Designing a minibinder against an Enterobacterales glutaredoxin

Target sequence: MQIFDKIKKQINNNHVILYMKGNPKNPQCGFSDRTVKIILFYKIKFTYIDVLKNPDIRKYLPKYANWPTFPQLWVNKELIGGYDILYTLHNNGQLKNILNFKNII

Starting binder sequence: EPTFRFLDPLSLEGALAAFEAMAEALVRVARRLEREIESGEVESDDPETEEQYRRFAENRLERYREEFERFLARRRARAAQ

The predicted pose of the binder on its target:
Amino acid sequence: MQIFDKIKKQINNNHVILYMKGNPKNPQCGFSDRTVKIILFYKIKFTYIDVLKNPDIRKYLPKYANWPTFPQLWVNKELIGGYDILYTLHNNGQLKNILNFKNII
Amino acid sequence: EPTFRFLDPLSLEGALAAFEAMAEALVRVARRLEREIESGEVESDDPETEEQYRRFAENRLERYREEFERFLARRRARAAQ
């Protein structure tokens, strides 16, 4: 399976998916740590991919997403952003609505 | 590619705040990436990676502006009904 097809399937099949360095119990970078803790606050179902254990994804997701850094949070097939965006949306009370977003059209 | 449809359920004030946050975060991402490349914390596979990442930030901001204008158009259309 070509790597872009693999990434597309992951994003399409998982309503909330977090690409991070490490895993939620053992994050391996400060931005991944802070990001996953924000997401865990909402107690929602989500999928994670540890890019340190998936070097093909680490190398090619930035090209697929046109976004060069980790973590990356994807919701309903759209890239929301990384820590900086999630922190701001969390603090202004908007992140809950975004995490529950469904494509109306 | 971003479509900003995840902003559609937000109030206008909330969507503006989210847009501003995303634009500010993009600047911080660009600065962080530059520092990480200079410090050797990020290995580059391509000879043009630093230039690609600089152009990425600028192109992404322009895309954000375009998609936010589309968001505003969708919102105006809903209000007119």

The site on the glutaredoxin included a loop from Asn66 to Thr69, a strand from Glu78 to Ile80, helical residues from Asp84 to Ile98, and nearby Phe31 and Phe101. The 81-residue binder met it with an N-terminal loop and two helices. Nothing was measured in the lab: all structures and outcomes were computed predictions. Each round mutated the best binder so far, called the template.

Round 1 tested Arg32Asn, and predicted affinity was lower. In helix 1, Arg32 had lain against target Phe31 and formed a salt bridge with target Asp84. The variant could not be placed reliably, perhaps because short, neutral asparagine supplied neither the reach nor the charge.

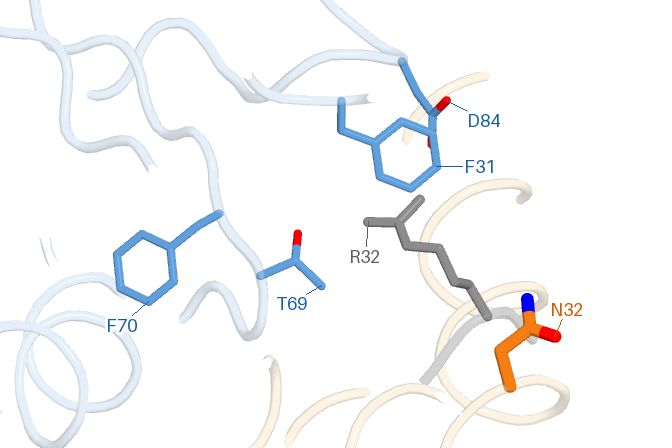
Arg32Asn near target Phe31, Thr69 and Asp84, with the old side chain gray, the new one orange and target residues blue. These views use one predicted model apiece and draw its polar contacts as dashes; the discussion ignores those that don't recur across predictions.

With Leu10His in round 2, predicted affinity was much lower. Leu10, in the binder's N-terminal loop, had rested against target Gln94 and Asn97. With a more polar ring in its place, the binder's position became uncertain.

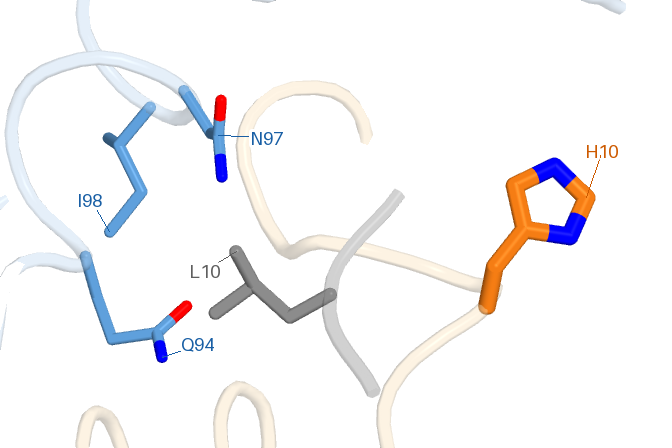
Leu10His laid onto the template's pose, beside target Gln94, Asn97 and Ile98.

Leu10Asn, in round 3, was also expected to be a much weaker binder, and again no dependable complex emerged. Although target Gln94 and Asn97 are polar, leucine's nonpolar surface seemed to suit this spot better than another amide did.

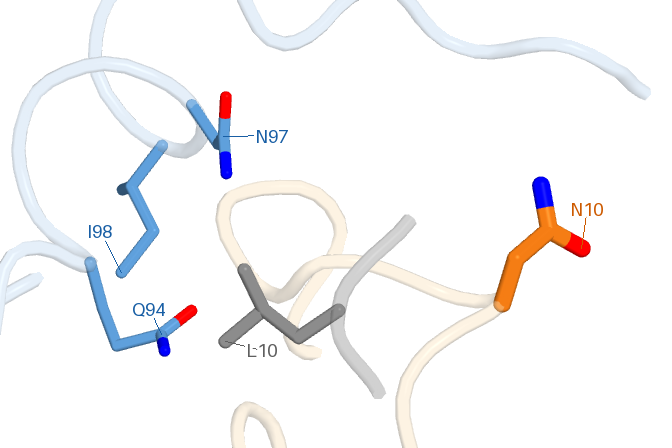
Leu10Asn superimposed on the template's pose, near target Gln94, Asn97 and Ile98.

Round 4 combined Phe6Trp + Leu10Lys, and predicted affinity fell sharply. The binder's loop residue Phe6 had nestled among target Glu78, Ile80, Ile98 and Phe101, and the variant had no trustworthy pose. Tryptophan may have been too bulky, but the loss of Leu10 could have been enough alone.

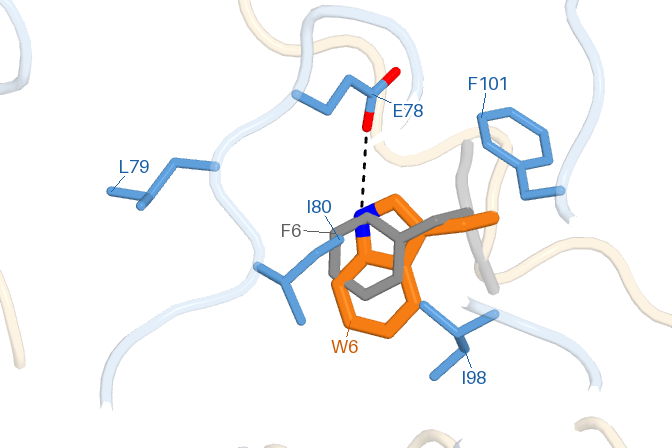
Phe6Trp among target Glu78, Ile80, Ile98 and Phe101.

Round 5's Met22Gln + Ala25Ile gave a much lower predicted affinity. Both helix 1 residues had touched target Ile85, and Ala25 also met target Asp84. The complex became uncertain. Added polarity at 22 or crowding at 25 could have been responsible, but they were not tested separately.

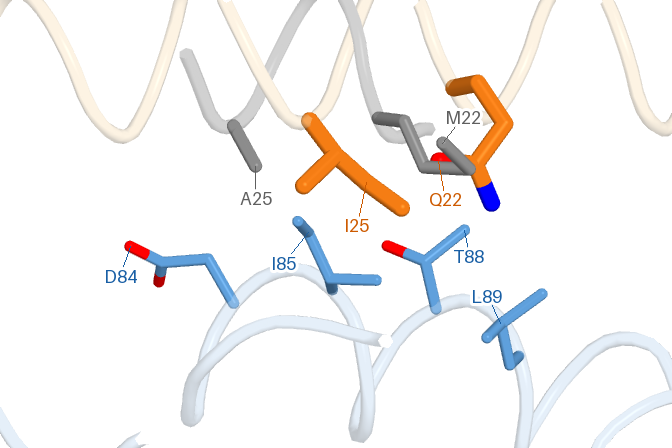
Met22Gln + Ala25Ile facing target Asp84, Ile85, Thr88 and Leu89.

Phe56Glu, in round 6, was expected to be a weaker binder. From helix 2, Phe56 had covered target Asn66, Trp67 and Pro68. The variant found no convincing placement, plausibly because a carboxylate is a poor substitute for an aromatic ring against tryptophan and proline.

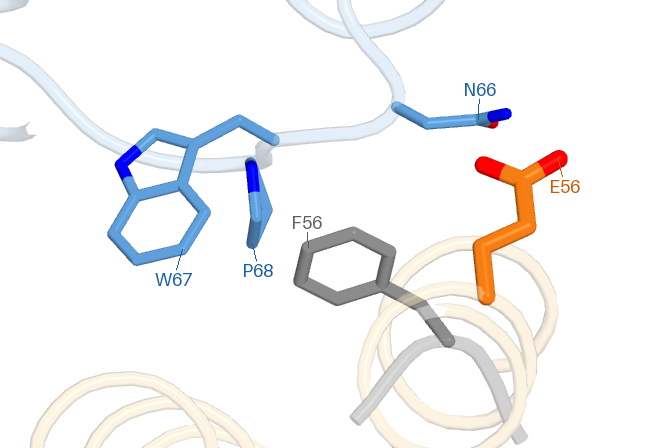
Phe56Glu beside target Asn66, Trp67 and Pro68.

Round 7 tried Val29Gln, and predicted affinity was higher. Val29, in helix 1, had leaned on target Trp67, whereas glutamine hydrogen-bonded to target Thr69 and lay against target Asp84. A longer, neutral polar side chain apparently suited these neighbors. Binder Leu7, Gly14 and Met22 also gained contacts with target Ile98, Gln94 and Leu89, respectively, while binder Leu33 left target Pro68. This variant became the template.

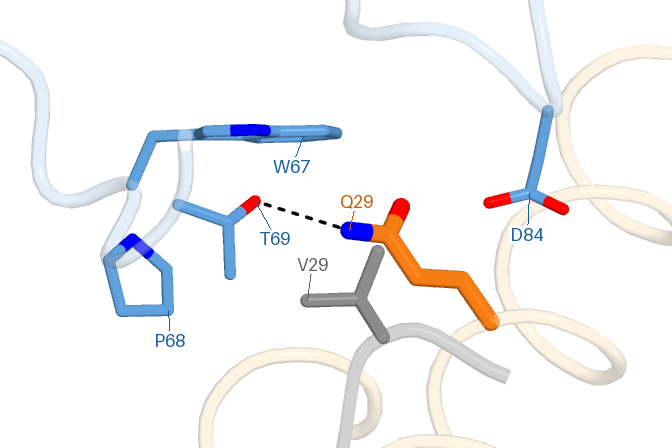
Val29Gln among target Trp67, Pro68, Thr69 and Asp84.

Ala18Phe in round 8 lowered predicted affinity. Ala18, in helix 1, had only grazed target Leu89 and Gln94. The new ring pressed against that leucine, but binder Leu7 lost target Ile98 and Gln29 stopped packing against target Asp84. Despite gains at binder Leu33 and Arg60, the extra bulk may have shifted the helix unfavorably.

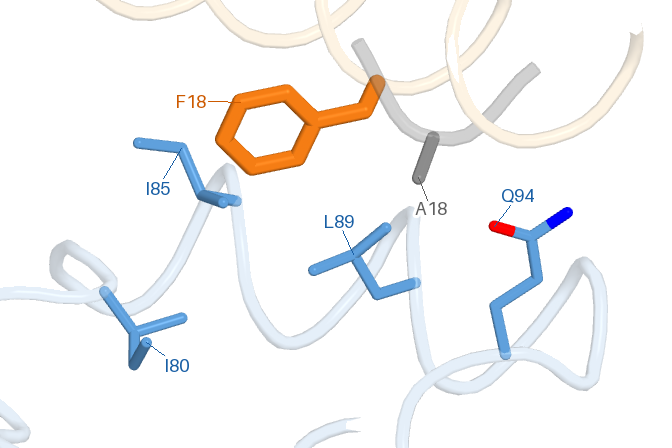
Ala18Phe near target Ile80, Ile85, Leu89 and Gln94.

Round 9 paired Phe4Tyr + Arg32Ile, which was expected to be a much weaker binder. Position 4, in the binder's loop, lost its backbone hydrogen bond to target Glu78. Ile32 still touched target Phe31 but could not form arginine's salt bridge with target Asp84. The contacts that binder Leu7, Gly14 and Met22 had gained in round 7 also vanished, though others appeared. The result echoed round 1 without isolating either mutation.

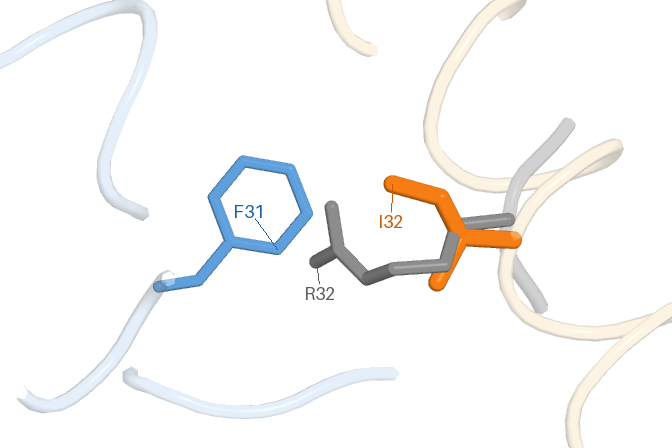
Arg32Ile beside target Phe31, with the template laid onto the variant's pose.

After Gly14Asp in round 10, predicted affinity was much higher. Gly14, early in helix 1, had made a backbone hydrogen bond to target Gln94, which aspartate only brushed. Binder Ala18 now met that glutamine and binder Glu48 formed a salt bridge with target Lys63, while binder Phe4 and Arg60 lost hydrogen bonds. The contacts did not readily explain so large a gain. Aspartate may have steadied the helix, since glycine is flexible and a negative charge suits a helix's N-terminal end. The mutation joined the template.

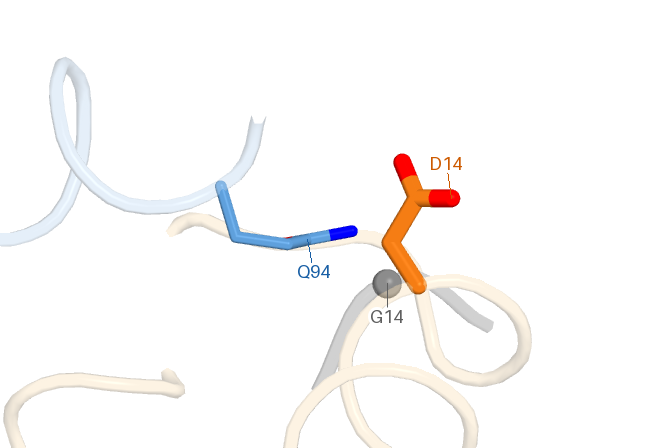
Gly14Asp next to target Gln94.

For Leu33Met, in round 11, predicted affinity was lower. Both side chains reached from helix 1 to target Thr69, and binder Arg60 regained a hydrogen bond to the backbone of target Ala65. These contacts left the decline unexplained.

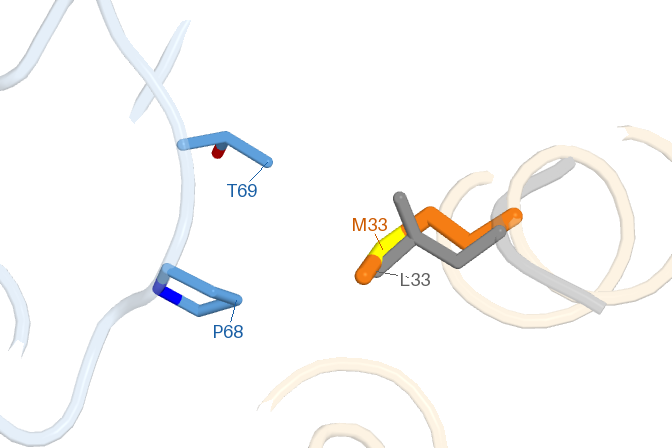
Leu33Met near target Pro68 and Thr69.

Gln29Glu in round 12 was expected to be a far weaker binder. Glutamate kept the hydrogen bond to target Thr69 and added others to the backbone of target Tyr83 and Asp84, but it brought a negative charge close to that aspartate. Binder Glu48 also lost its salt bridge. As the two side chains are nearly the same shape, charge repulsion was the likeliest cause, outweighing the extra bonds.

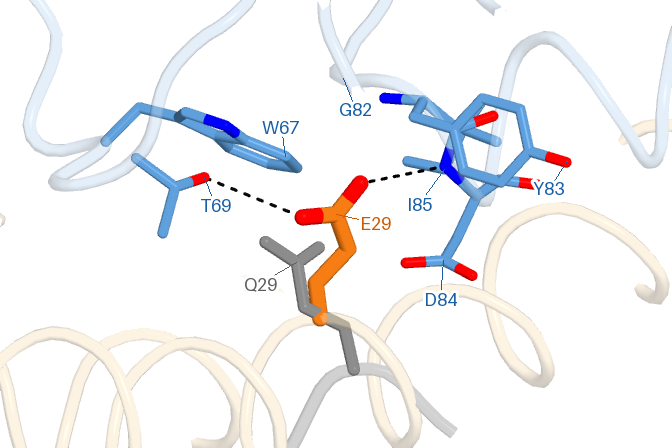
Gln29Glu surrounded by target Trp67, Thr69, Gly82, Tyr83, Asp84 and Ile85.

Round 13 introduced Asp14Leu + Gln52Ile, and predicted affinity dropped steeply. Leu14, like aspartate, scarcely reached target Gln94. In helix 2, Ile52 settled against target Pro68, which glutamine had only skimmed, while binder Leu26 lost target Ile85. Giving up the aspartate's benefit would fit round 10, but Ile52 could also have contributed.

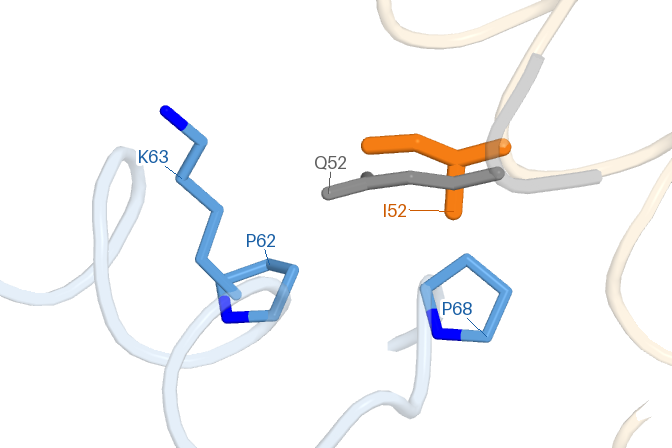
Gln52Ile near target Pro62, Lys63 and Pro68.

Leu26Met, the round 14 mutation, was expected to be a weaker binder. Leu26, in helix 1, had spanned target Trp67 and Ile85, and methionine retained only the isoleucine contact. Branched leucine probably filled that hydrophobic space better.

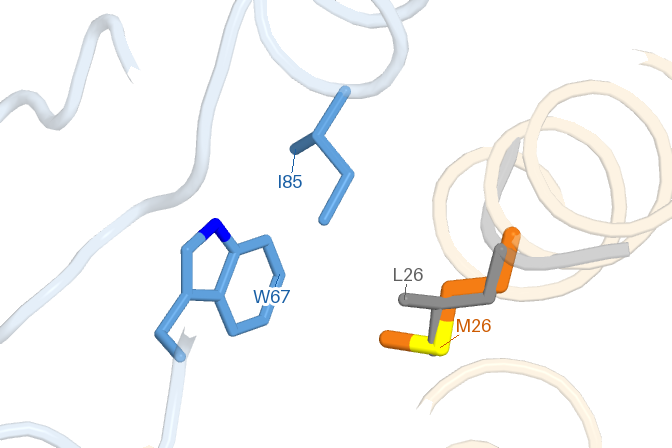
Leu26Met beside target Trp67 and Ile85.

In round 15, Leu10Thr gave a far lower predicted affinity. Leu10 had rested on target Asn97, but threonine made no consistent contact and the binder adopted a different pose. Like histidine and asparagine, it may have been too polar to hold the loop as leucine did.

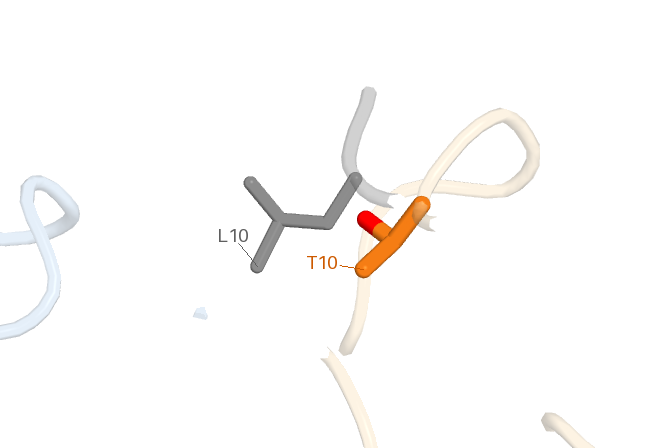
Leu10Thr with the template laid onto the variant's pose and no target residue near enough to draw.

Round 16 tested Thr3Ala + Ala17Ser, and predicted affinity was higher. The binder's loop gave up Thr3's hydrogen bond to target Glu78, but the backbones of Phe4 and Phe6 each gained one to the same residue. Ser17, in helix 1, remained at the fringe near target Gln94, and binder Leu26 lost target Ile85. The loop may have settled better along the target strand, though neither mutation could be credited alone. Both were kept.

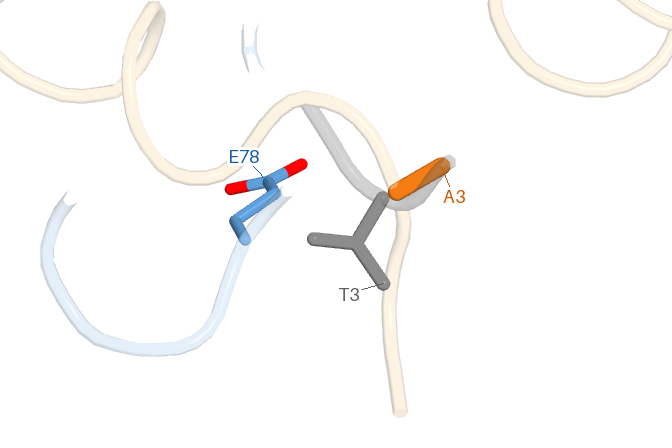
Thr3Ala beside target Glu78.

The best design overall carried Thr3Ala + Gly14Asp + Ala17Ser + Val29Gln. It had a confidently modelled interface and was expected to be a much stronger binder than the starting design.

Final binder sequence: EPAFRFLDPLSLEDALSAFEAMAEALVRQARRLEREIESGEVESDDPETEEQYRRFAENRLERYREEFERFLARRRARAAQ

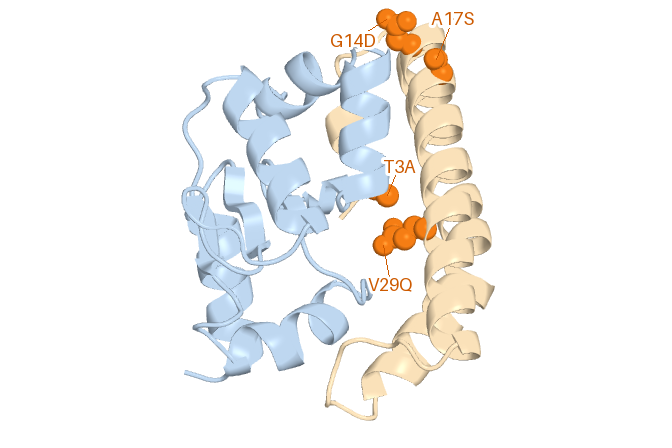
The final complex, with the target pale blue, the binder pale orange and side chains that differ from the start as orange spheres.

Against this target, the predictions favored a binder loop whose backbone at positions 4 to 6 hydrogen-bonded to target Glu78, with Phe6 against target Ile80, Ile98 and Phe101. They also favored leucine at binder position 10, where every replacement was more polar and did much worse, even though Leu10 was not among the final contacts.

In helix 1, they favored aspartate at 14, a small residue at 18, a neutral hydrogen-bonding glutamine at 29 for target Thr69, and a long, positive arginine at 32 for target Phe31 and Asp84. Leucine was preferred to methionine at 26 and 33. Binder Met22 and Ala25 covered target Ile85, though they were only tested together. In helix 2, aromatic Phe56 suited target Trp67 and Pro68. The changes to avoid, by these predictions, were negative charge at binder position 29 or 56, bulk at 18 and polar side chains at 10, even where the new residue added contacts.